User: Here is the target, a lipocalin-like domain-containing protein from Reichenbachiella: MKNLSPILFVLMALTACTTDQKEKTQATDRKAEQDLVGKWTNLSLLVTMKRLEESDSVLQAKEGEWERVLKIKPIETTFLKDSTFASEYYTLEGQKMNTTYGKWWVEKDSLVMLTESGETRYDFELTGNRVRFRATLDWDGDGLADDYYDGVQVRMD

And the starting minibinder: MEKREVEEIPPEVQEIIQEMKKKKRKIFMFKLKNNRVVFVARYGDDYYVYYIGPLFVRVYKVKPQ

In silico complex, binder last:
């Protein structure tokens, strides 16, 4: 019984190697997704806004300062196992302002969130019951402005 | 690429603030052309504009005219 041809063997070897690395990357992404599943709320926010002719502007709410600075309650975000998410926004009086729905997944160590307004990608770092999200954002969606976001959230559940 | 001025807001948001002043509304929600949700809220004599995104919000206090 003859073995596979040299060409077929090479293709099988490349396929096996590529499949093995793809499986490791996907397993790492799936583990990160498992760690993110659940409900989170904001502890802090830092937004650095670049300005052409002035010093950078900073919007900051340190831990414990969210409501005083932002005049709304911390956002509550739920990541579900079915790759959907919901972010809930409330007034200081507890009235629901909005729920933003979308899809989420982890890709190459980045959290990707997709809504009607487009795709947003966050670097993130999980430490215990806290997660730090960082991203460059386009607040008004016109392809201009490079605001830097850095926020910490804590697990609610 | 040029940065937007931090205090600038889109024209449609400016128009809504003027309408809220006329009708004495405390809160108004709408969507921008890119489907970004925006809230305008009045606290006392001050107006705040909130740009809603997943995980976060950016808020501006409207400068007096």
């Amino acid at each position: 019984m003859k073995n596979l041809s040299p060409i077929l063997f090479v293709l099988m070897a490349l396929t096996a190697c590529t499949t093995d690395q793809k499986e490791k990357t996907q397993a790492t992404d799936r583990k990160a997704e498992q760690d993110l599943v659940g409900k989170w709320t904001n502890l802090s926010l830092l937004v650095t806004m670049k300005r052409l002719e002035e010093s950078d502007s900073v919007l900051q709410a340190k831990e414990g300062e969210w409501e005083r600075v932002l005049k709304i309650k911390p956002i509550e975000t739920t990541f579900l196992k079915d790759s959907t998410f919901a972010s809930e926004y409330y007034t200081l009086e507890g009235q629901k302002m909005n729920t933003t729905y979308g899809k989420w997944w982890v890709e190459k160590d980045s959290l990707v969130m997709l809504t009607e307004s487009g795709e947003t990608r966050y670097d993130f770092e999980l430490t215990g019951n806290r997660v730090r999200f960082r991203a460059t954002l386009d607040w008004d969606g016109d392809g201009l402005a490079d605001d830097y976001y850095d926020g910490v959230q804590v697990r609610m559940d | 690429m040029e940065k937007r001025e931090v205090e600038e807001i889109p024209p449609e948001v400016q128009e809504i603030i003027q309408e809220m002043k006329k009708k004495k509304r405390k809160i108004f929600m709408f969507k921008l052309k890119n489907n970004r949700v925006v809230f305008v809220a009045r606290y006392g004599d001050d107006y705040y504009v909130y740009y809603i995104g997943p995980l976060f919000v950016r808020v501006y206090k409207v400068k007096p005219q």

How does it sit?

Reply: The binder's strands lie against target Leu70 to Ile72, Met97 and Asn98. Its loop from Gly53 to Phe56 reaches among target Met113, Tyr122, Phe133 and Trp139. All structures and binding effects here are computed, not measured, and may be mistaken.

User: How would binding shift with K3R?

Reply: It would probably not shift. Neither lysine nor arginine at this binder loop position holds a lasting target contact, so the starting design remains the reference.

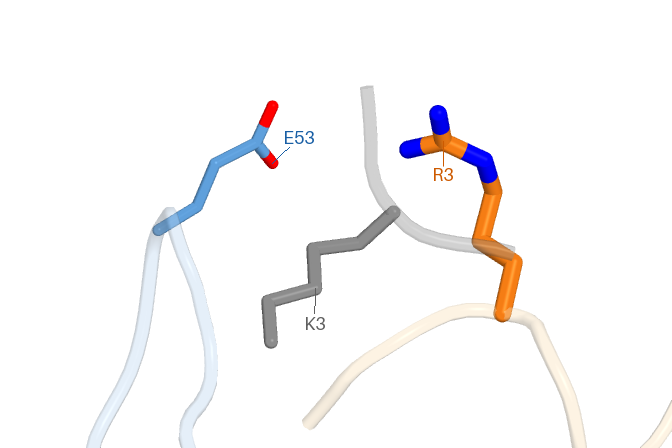
K3R near target Glu53, with the old side chain gray, the new one orange and target residues blue. Only one of the repeated predictions is pictured each time, with dashes for its possible hydrogen bonds; the description keeps to bonds found in a majority of the models.

User: I can only afford improvements. Does V6T qualify?

Reply: It doesn't; predicted binding is flat. Binder Val6 only grazes target Arg51, and threonine finds no regular partner.

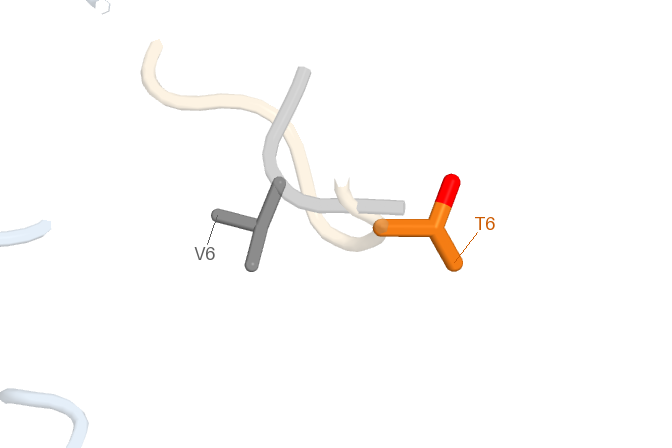
V6T, with no target residue near enough to draw.

User: Does E2D+Y48F+Y50F+L55F make the binder stick better?

Reply: No, predicted binding is worse. Binder Asp2 makes no lasting contact, and Phe48 still leans on target Lys71. Binder Phe50 loses the tyrosine's hydrogen bond to the target Leu70 backbone, while Phe55 adds contact with target Phe79 and Leu111. This step alone cannot assign the blame.

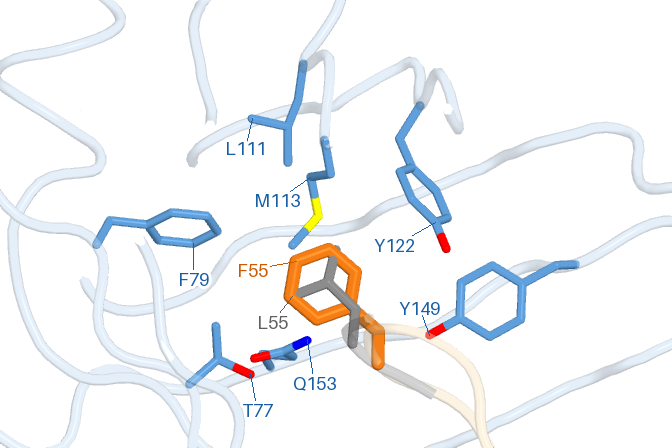
L55F among target Thr77, Phe79, Leu111, Met113 and Tyr122.

User: Could E7Y boost affinity?

Reply: No, it likely stays level. Binder Glu7 only brushes target Arg51, and tyrosine settles on nothing.

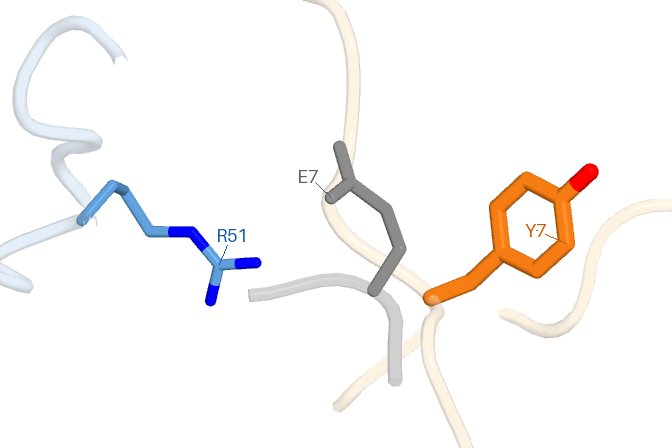
E7Y near target Arg51.

User: How would binding shift with L55F alone?

Reply: It would probably strengthen, making this the reference. Binder Phe55 keeps the leucine's contacts with target Thr77, Met113, Tyr122 and Phe133 and adds Phe79 and Leu111. The ring seems to fill this largely hydrophobic pocket better, despite lost backbone hydrogen bonds. The earlier setback therefore points to its companion mutations.

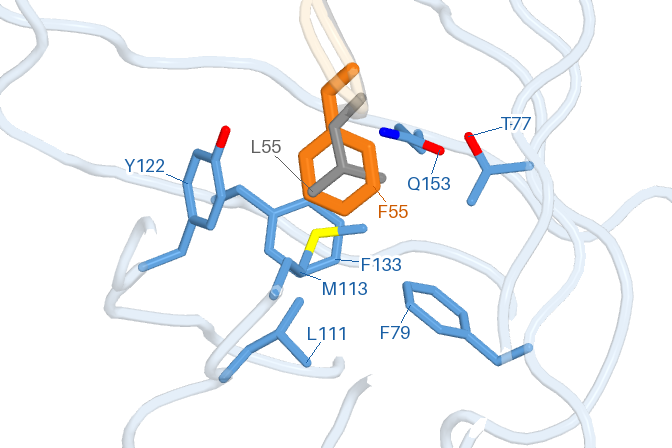
L55F among target Phe79, Leu111, Met113, Tyr122 and Phe133.

User: Does F56G earn a place in my budget?

Reply: It doesn't; predicted binding falls sharply. Binder Phe56 nestles against target Val47, Leu137, Trp139 and Tyr149, while glycine makes only glancing contacts. In this design, apparently nothing makes up for the missing ring.

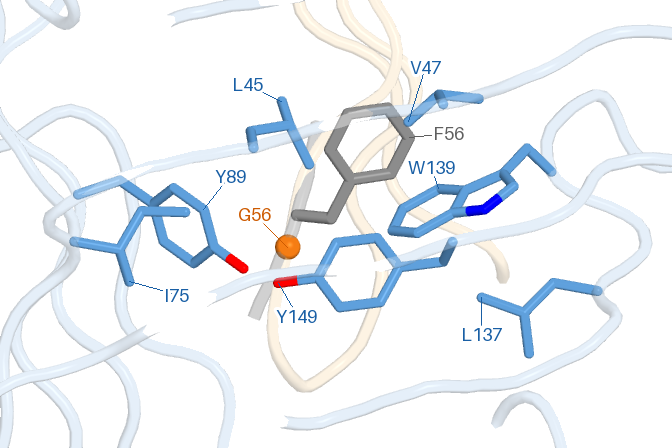
F56G among target Val47, Leu137, Trp139 and Tyr149.

User: Does F39A improve the grip?

Reply: No, it is predicted to worsen it. Binder Phe39, on the second strand, covers target Met97 and Asn98. Alanine hardly reaches Met97, probably leaving that patch underfilled here.

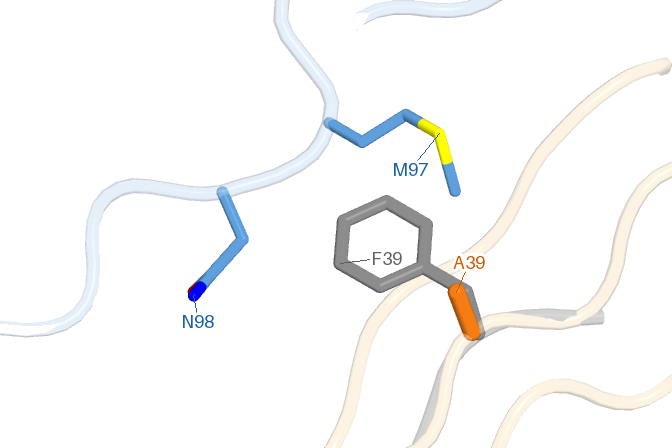
F39A beside target Met97 and Asn98.

User: Could E2P+M29K+P54H raise affinity?

Reply: Yes, it likely does, and this becomes the reference. Binder Pro2 skims target Arg51, and Lys29 hydrogen-bonds to target Asn98, where methionine had no stable contact. Binder His54 gives up the proline's contact with target Phe85 but meets Thr115 and Thr120 and hydrogen-bonds to Tyr122. The new polar contacts may help, though no mutation is isolated.

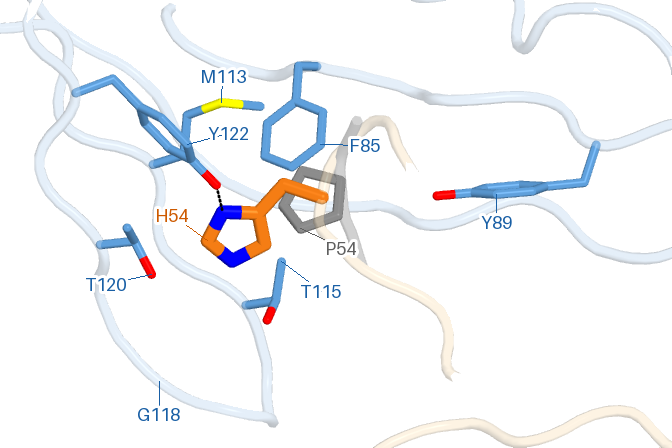
P54H among target Phe85, Met113, Thr115, Thr120 and Tyr122.

User: What would R36A+F55V do to binding?

Reply: It would likely weaken. Binder Ala36 loses the arginine's contact with target Trp139, and Val55 no longer reaches target Thr77, Phe79, Phe133 or Tyr149. An underfilled pocket is a plausible cause, though both mutations remove contacts.

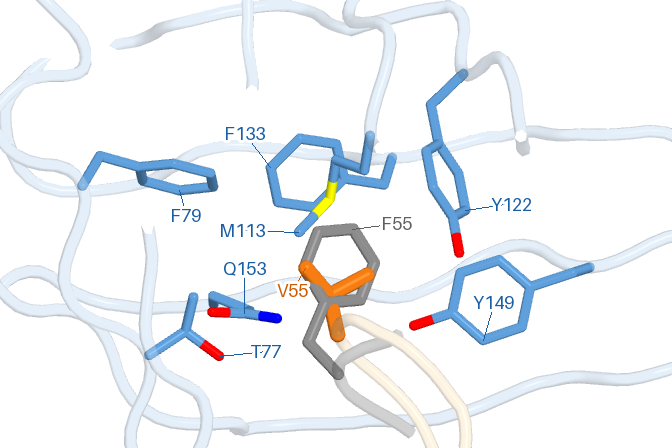
F55V among target Phe79, Met113, Tyr122, Phe133 and Tyr149.

User: Does F39A+I52L qualify as an improvement?

Reply: It does; predicted binding goes up, and both mutations join the reference. Binder Ala39 keeps target Met97 but releases Asn98, which Leu52 picks up while holding the isoleucine's contact with target Tyr89. Binder Lys26 also gains a salt bridge to target Glu93. Leucine may cover for the lost ring, although the background has also changed since F39A was tried alone.

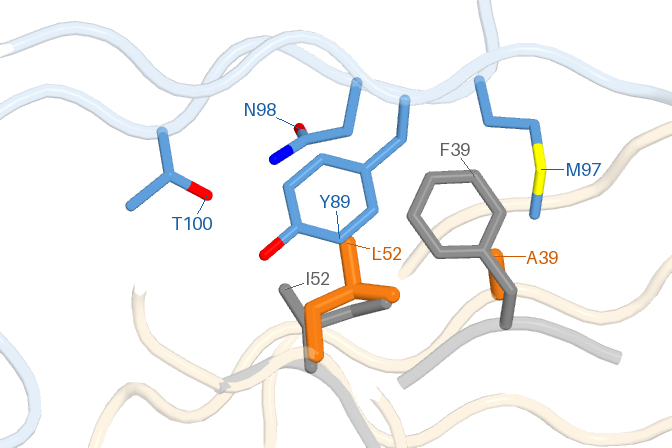
I52L+F39A beside target Tyr89, Met97 and Asn98.

User: Does K26F+N35H+L52I+V59I make it hold tighter?

Reply: No, modelled binding is worse. Binder Phe26 forfeits the salt bridge to target Glu93. Binder His35 adds a hydrogen bond to target Glu116, Ile52 keeps the leucine's partners, and Ile59 adds contact with target Leu59. The lost charge pair is one suspect, and a poorer fit at position 52 is another.

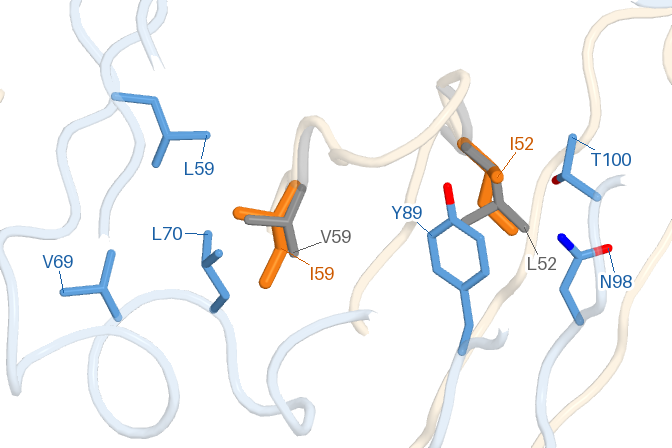
L52I+V59I near target Leu59, Leu70, Tyr89 and Asn98.

User: Could I27Y+F55Y boost affinity?

Reply: No, it likely drops a great deal. Binder Tyr27 gains a hydrogen bond to the target Met97 backbone but loses the isoleucine's contacts with Thr91 and Gln95. Binder Tyr55 loses target Phe79, Tyr149 and the backbone bond to Asn42. Its hydroxyl may suit the greasy pocket poorly, but either mutation could be responsible.

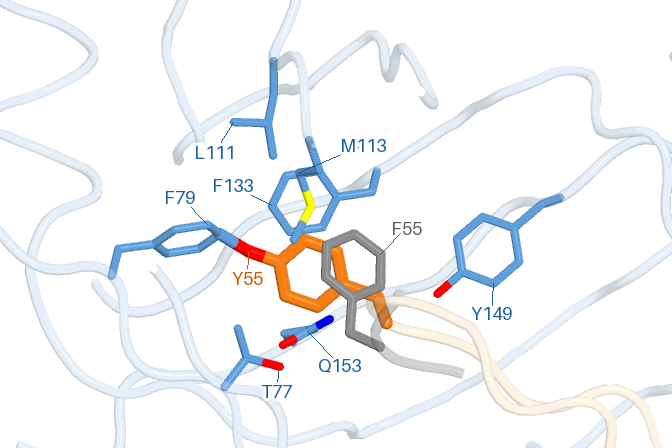
F55Y among target Phe79, Leu111, Met113, Phe133 and Tyr149.

User: How would binding shift with M1S+R36N+Y50H+F56G?

Reply: It would probably strengthen, and this is the new reference. Unlike methionine, binder Ser1 hydrogen-bonds to target Lys50, Asp140 and Asp142. Binder Asn36 trades target Trp139 for hydrogen bonds to Ser117, and His50 bonds to the target backbone at Leu70 as well as Lys71. Binder Gly56 again gives up the ring's hydrophobic contacts. That was very costly earlier, so its effect seems to depend on the surrounding design.

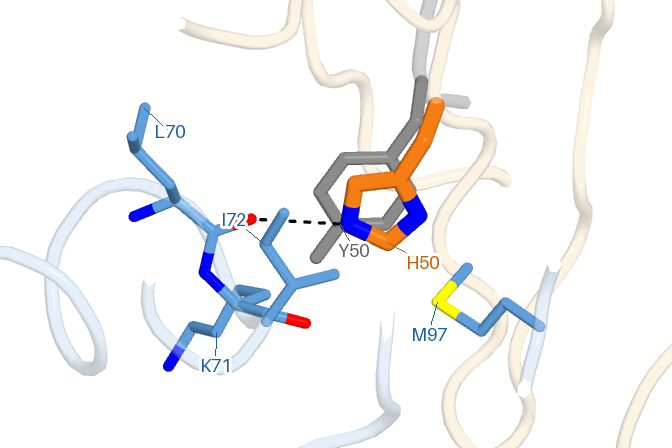
Y50H beside target Leu70, Lys71, Ile72 and Met97.

User: Does R4Q+F55W+V59L make the cut?

Reply: It doesn't; predicted binding goes down. Binder Gln4 sheds the arginine's faint contacts, and Leu59 adds target Lys71. Binder Trp55 hydrogen-bonds to target Thr77 and Ser87 but loses the backbone bond to Asn42. Contacts elsewhere rearrange too, so tryptophan may be too bulky, though it is not tested alone.

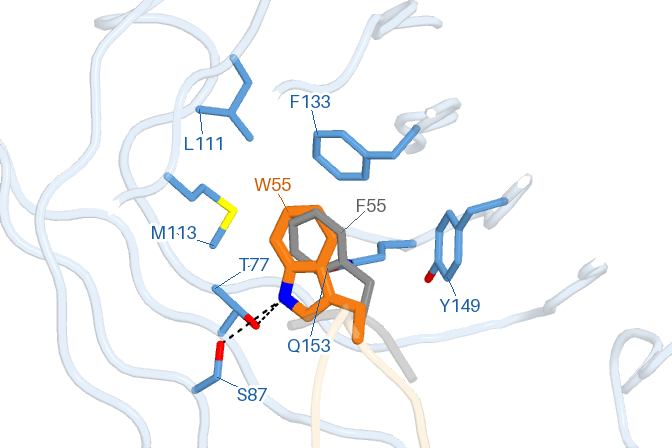
F55W among target Thr77, Ser87, Leu111, Met113 and Phe133.

User: Does H54P make the binder stick better?

Reply: No, predicted binding stays roughly where it was. Proline keeps target Met113 and lets go of Thr120 and Tyr122, so the histidine's extra reach seems dispensable here.

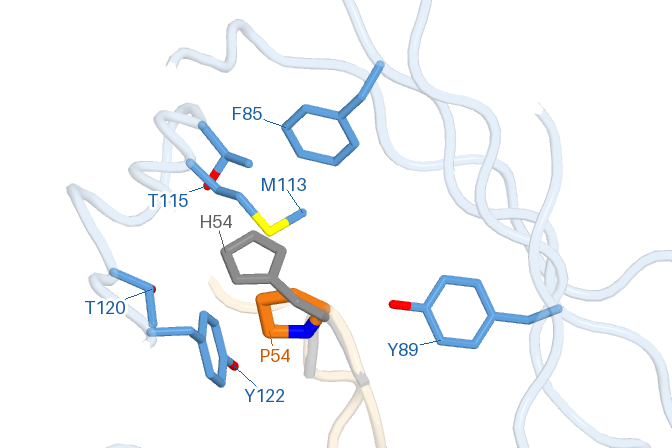
H54P near target Met113, Thr120 and Tyr122.

User: Could S1V+E5S lift affinity?

Reply: No, it likely stays level. Binder Val1 loses the serine's hydrogen bonds, and Ser5 loses a marginal contact with target Arg51. Those terminal bonds apparently contribute little.

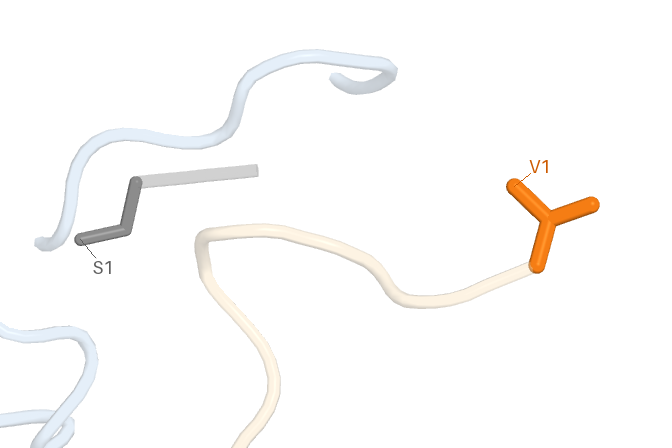
S1V, with no target residue within drawing range.

User: What would R4M+H50F do to binding?

Reply: It would probably not change, though the pose moves. Binder Met4 leaves its faint contacts to rest on target Lys71. Binder Phe50 loses the histidine's hydrogen bonds but stays against target Lys71, Ile72 and Met97, so ring contact may be enough in this setting.

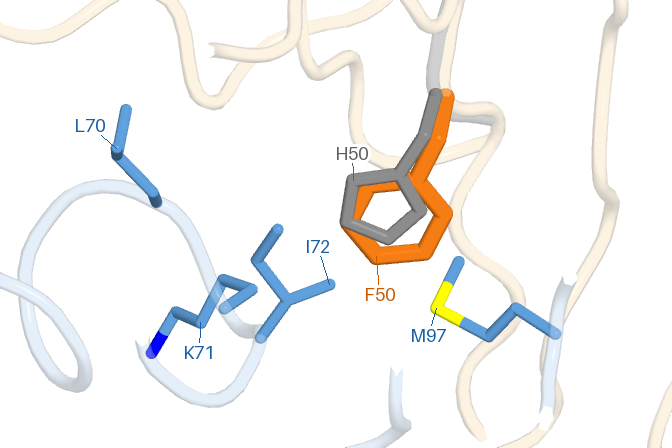
H50F beside target Leu70, Lys71, Ile72 and Met97.

User: Which design comes out best, and what does this target want?

Reply: The best carries M1S+E2P+M29K+R36N+F39A+Y50H+I52L+P54H+L55F+F56G. It is predicted to bind far better than the start, with a confidently modelled interface.

Its sequence is: SPKREVEEIPPEVQEIIQEMKKKKRKIFKFKLKNNNVVAVARYGDDYYVHYLGHFGVRVYKVKPQ

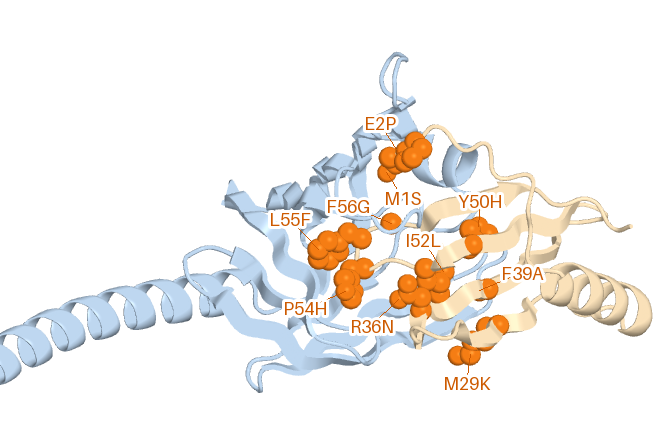
The final complex, with the target pale blue, the binder pale orange and side chains that differ from the start as orange spheres.

Reply: The predictions most clearly favor phenylalanine at binder position 55, in the pocket lined by target Phe79, Leu111, Met113, Tyr122 and Phe133. Leucine does less well there, and valine, tyrosine and tryptophan appear only in combinations that lose ground.

With less certainty, they favor binder Leu52 against target Tyr89 and Asn98, and a ring at position 50 beside target Lys71, Ile72 and Met97. Around that core, the best design has binder Ile27 on target Thr91, Gln95 and Met97, and polar pairings from binder Lys26 to target Glu93, Lys29 to Asn98, and Asn36 to Ser117.

Binder position 54 accepts histidine or proline, and mutations near the N-terminus show little effect by themselves. Avoid stripping binder Phe39 or Phe56 in isolation: each removal weakens predicted binding alone, and is accommodated only alongside other mutations.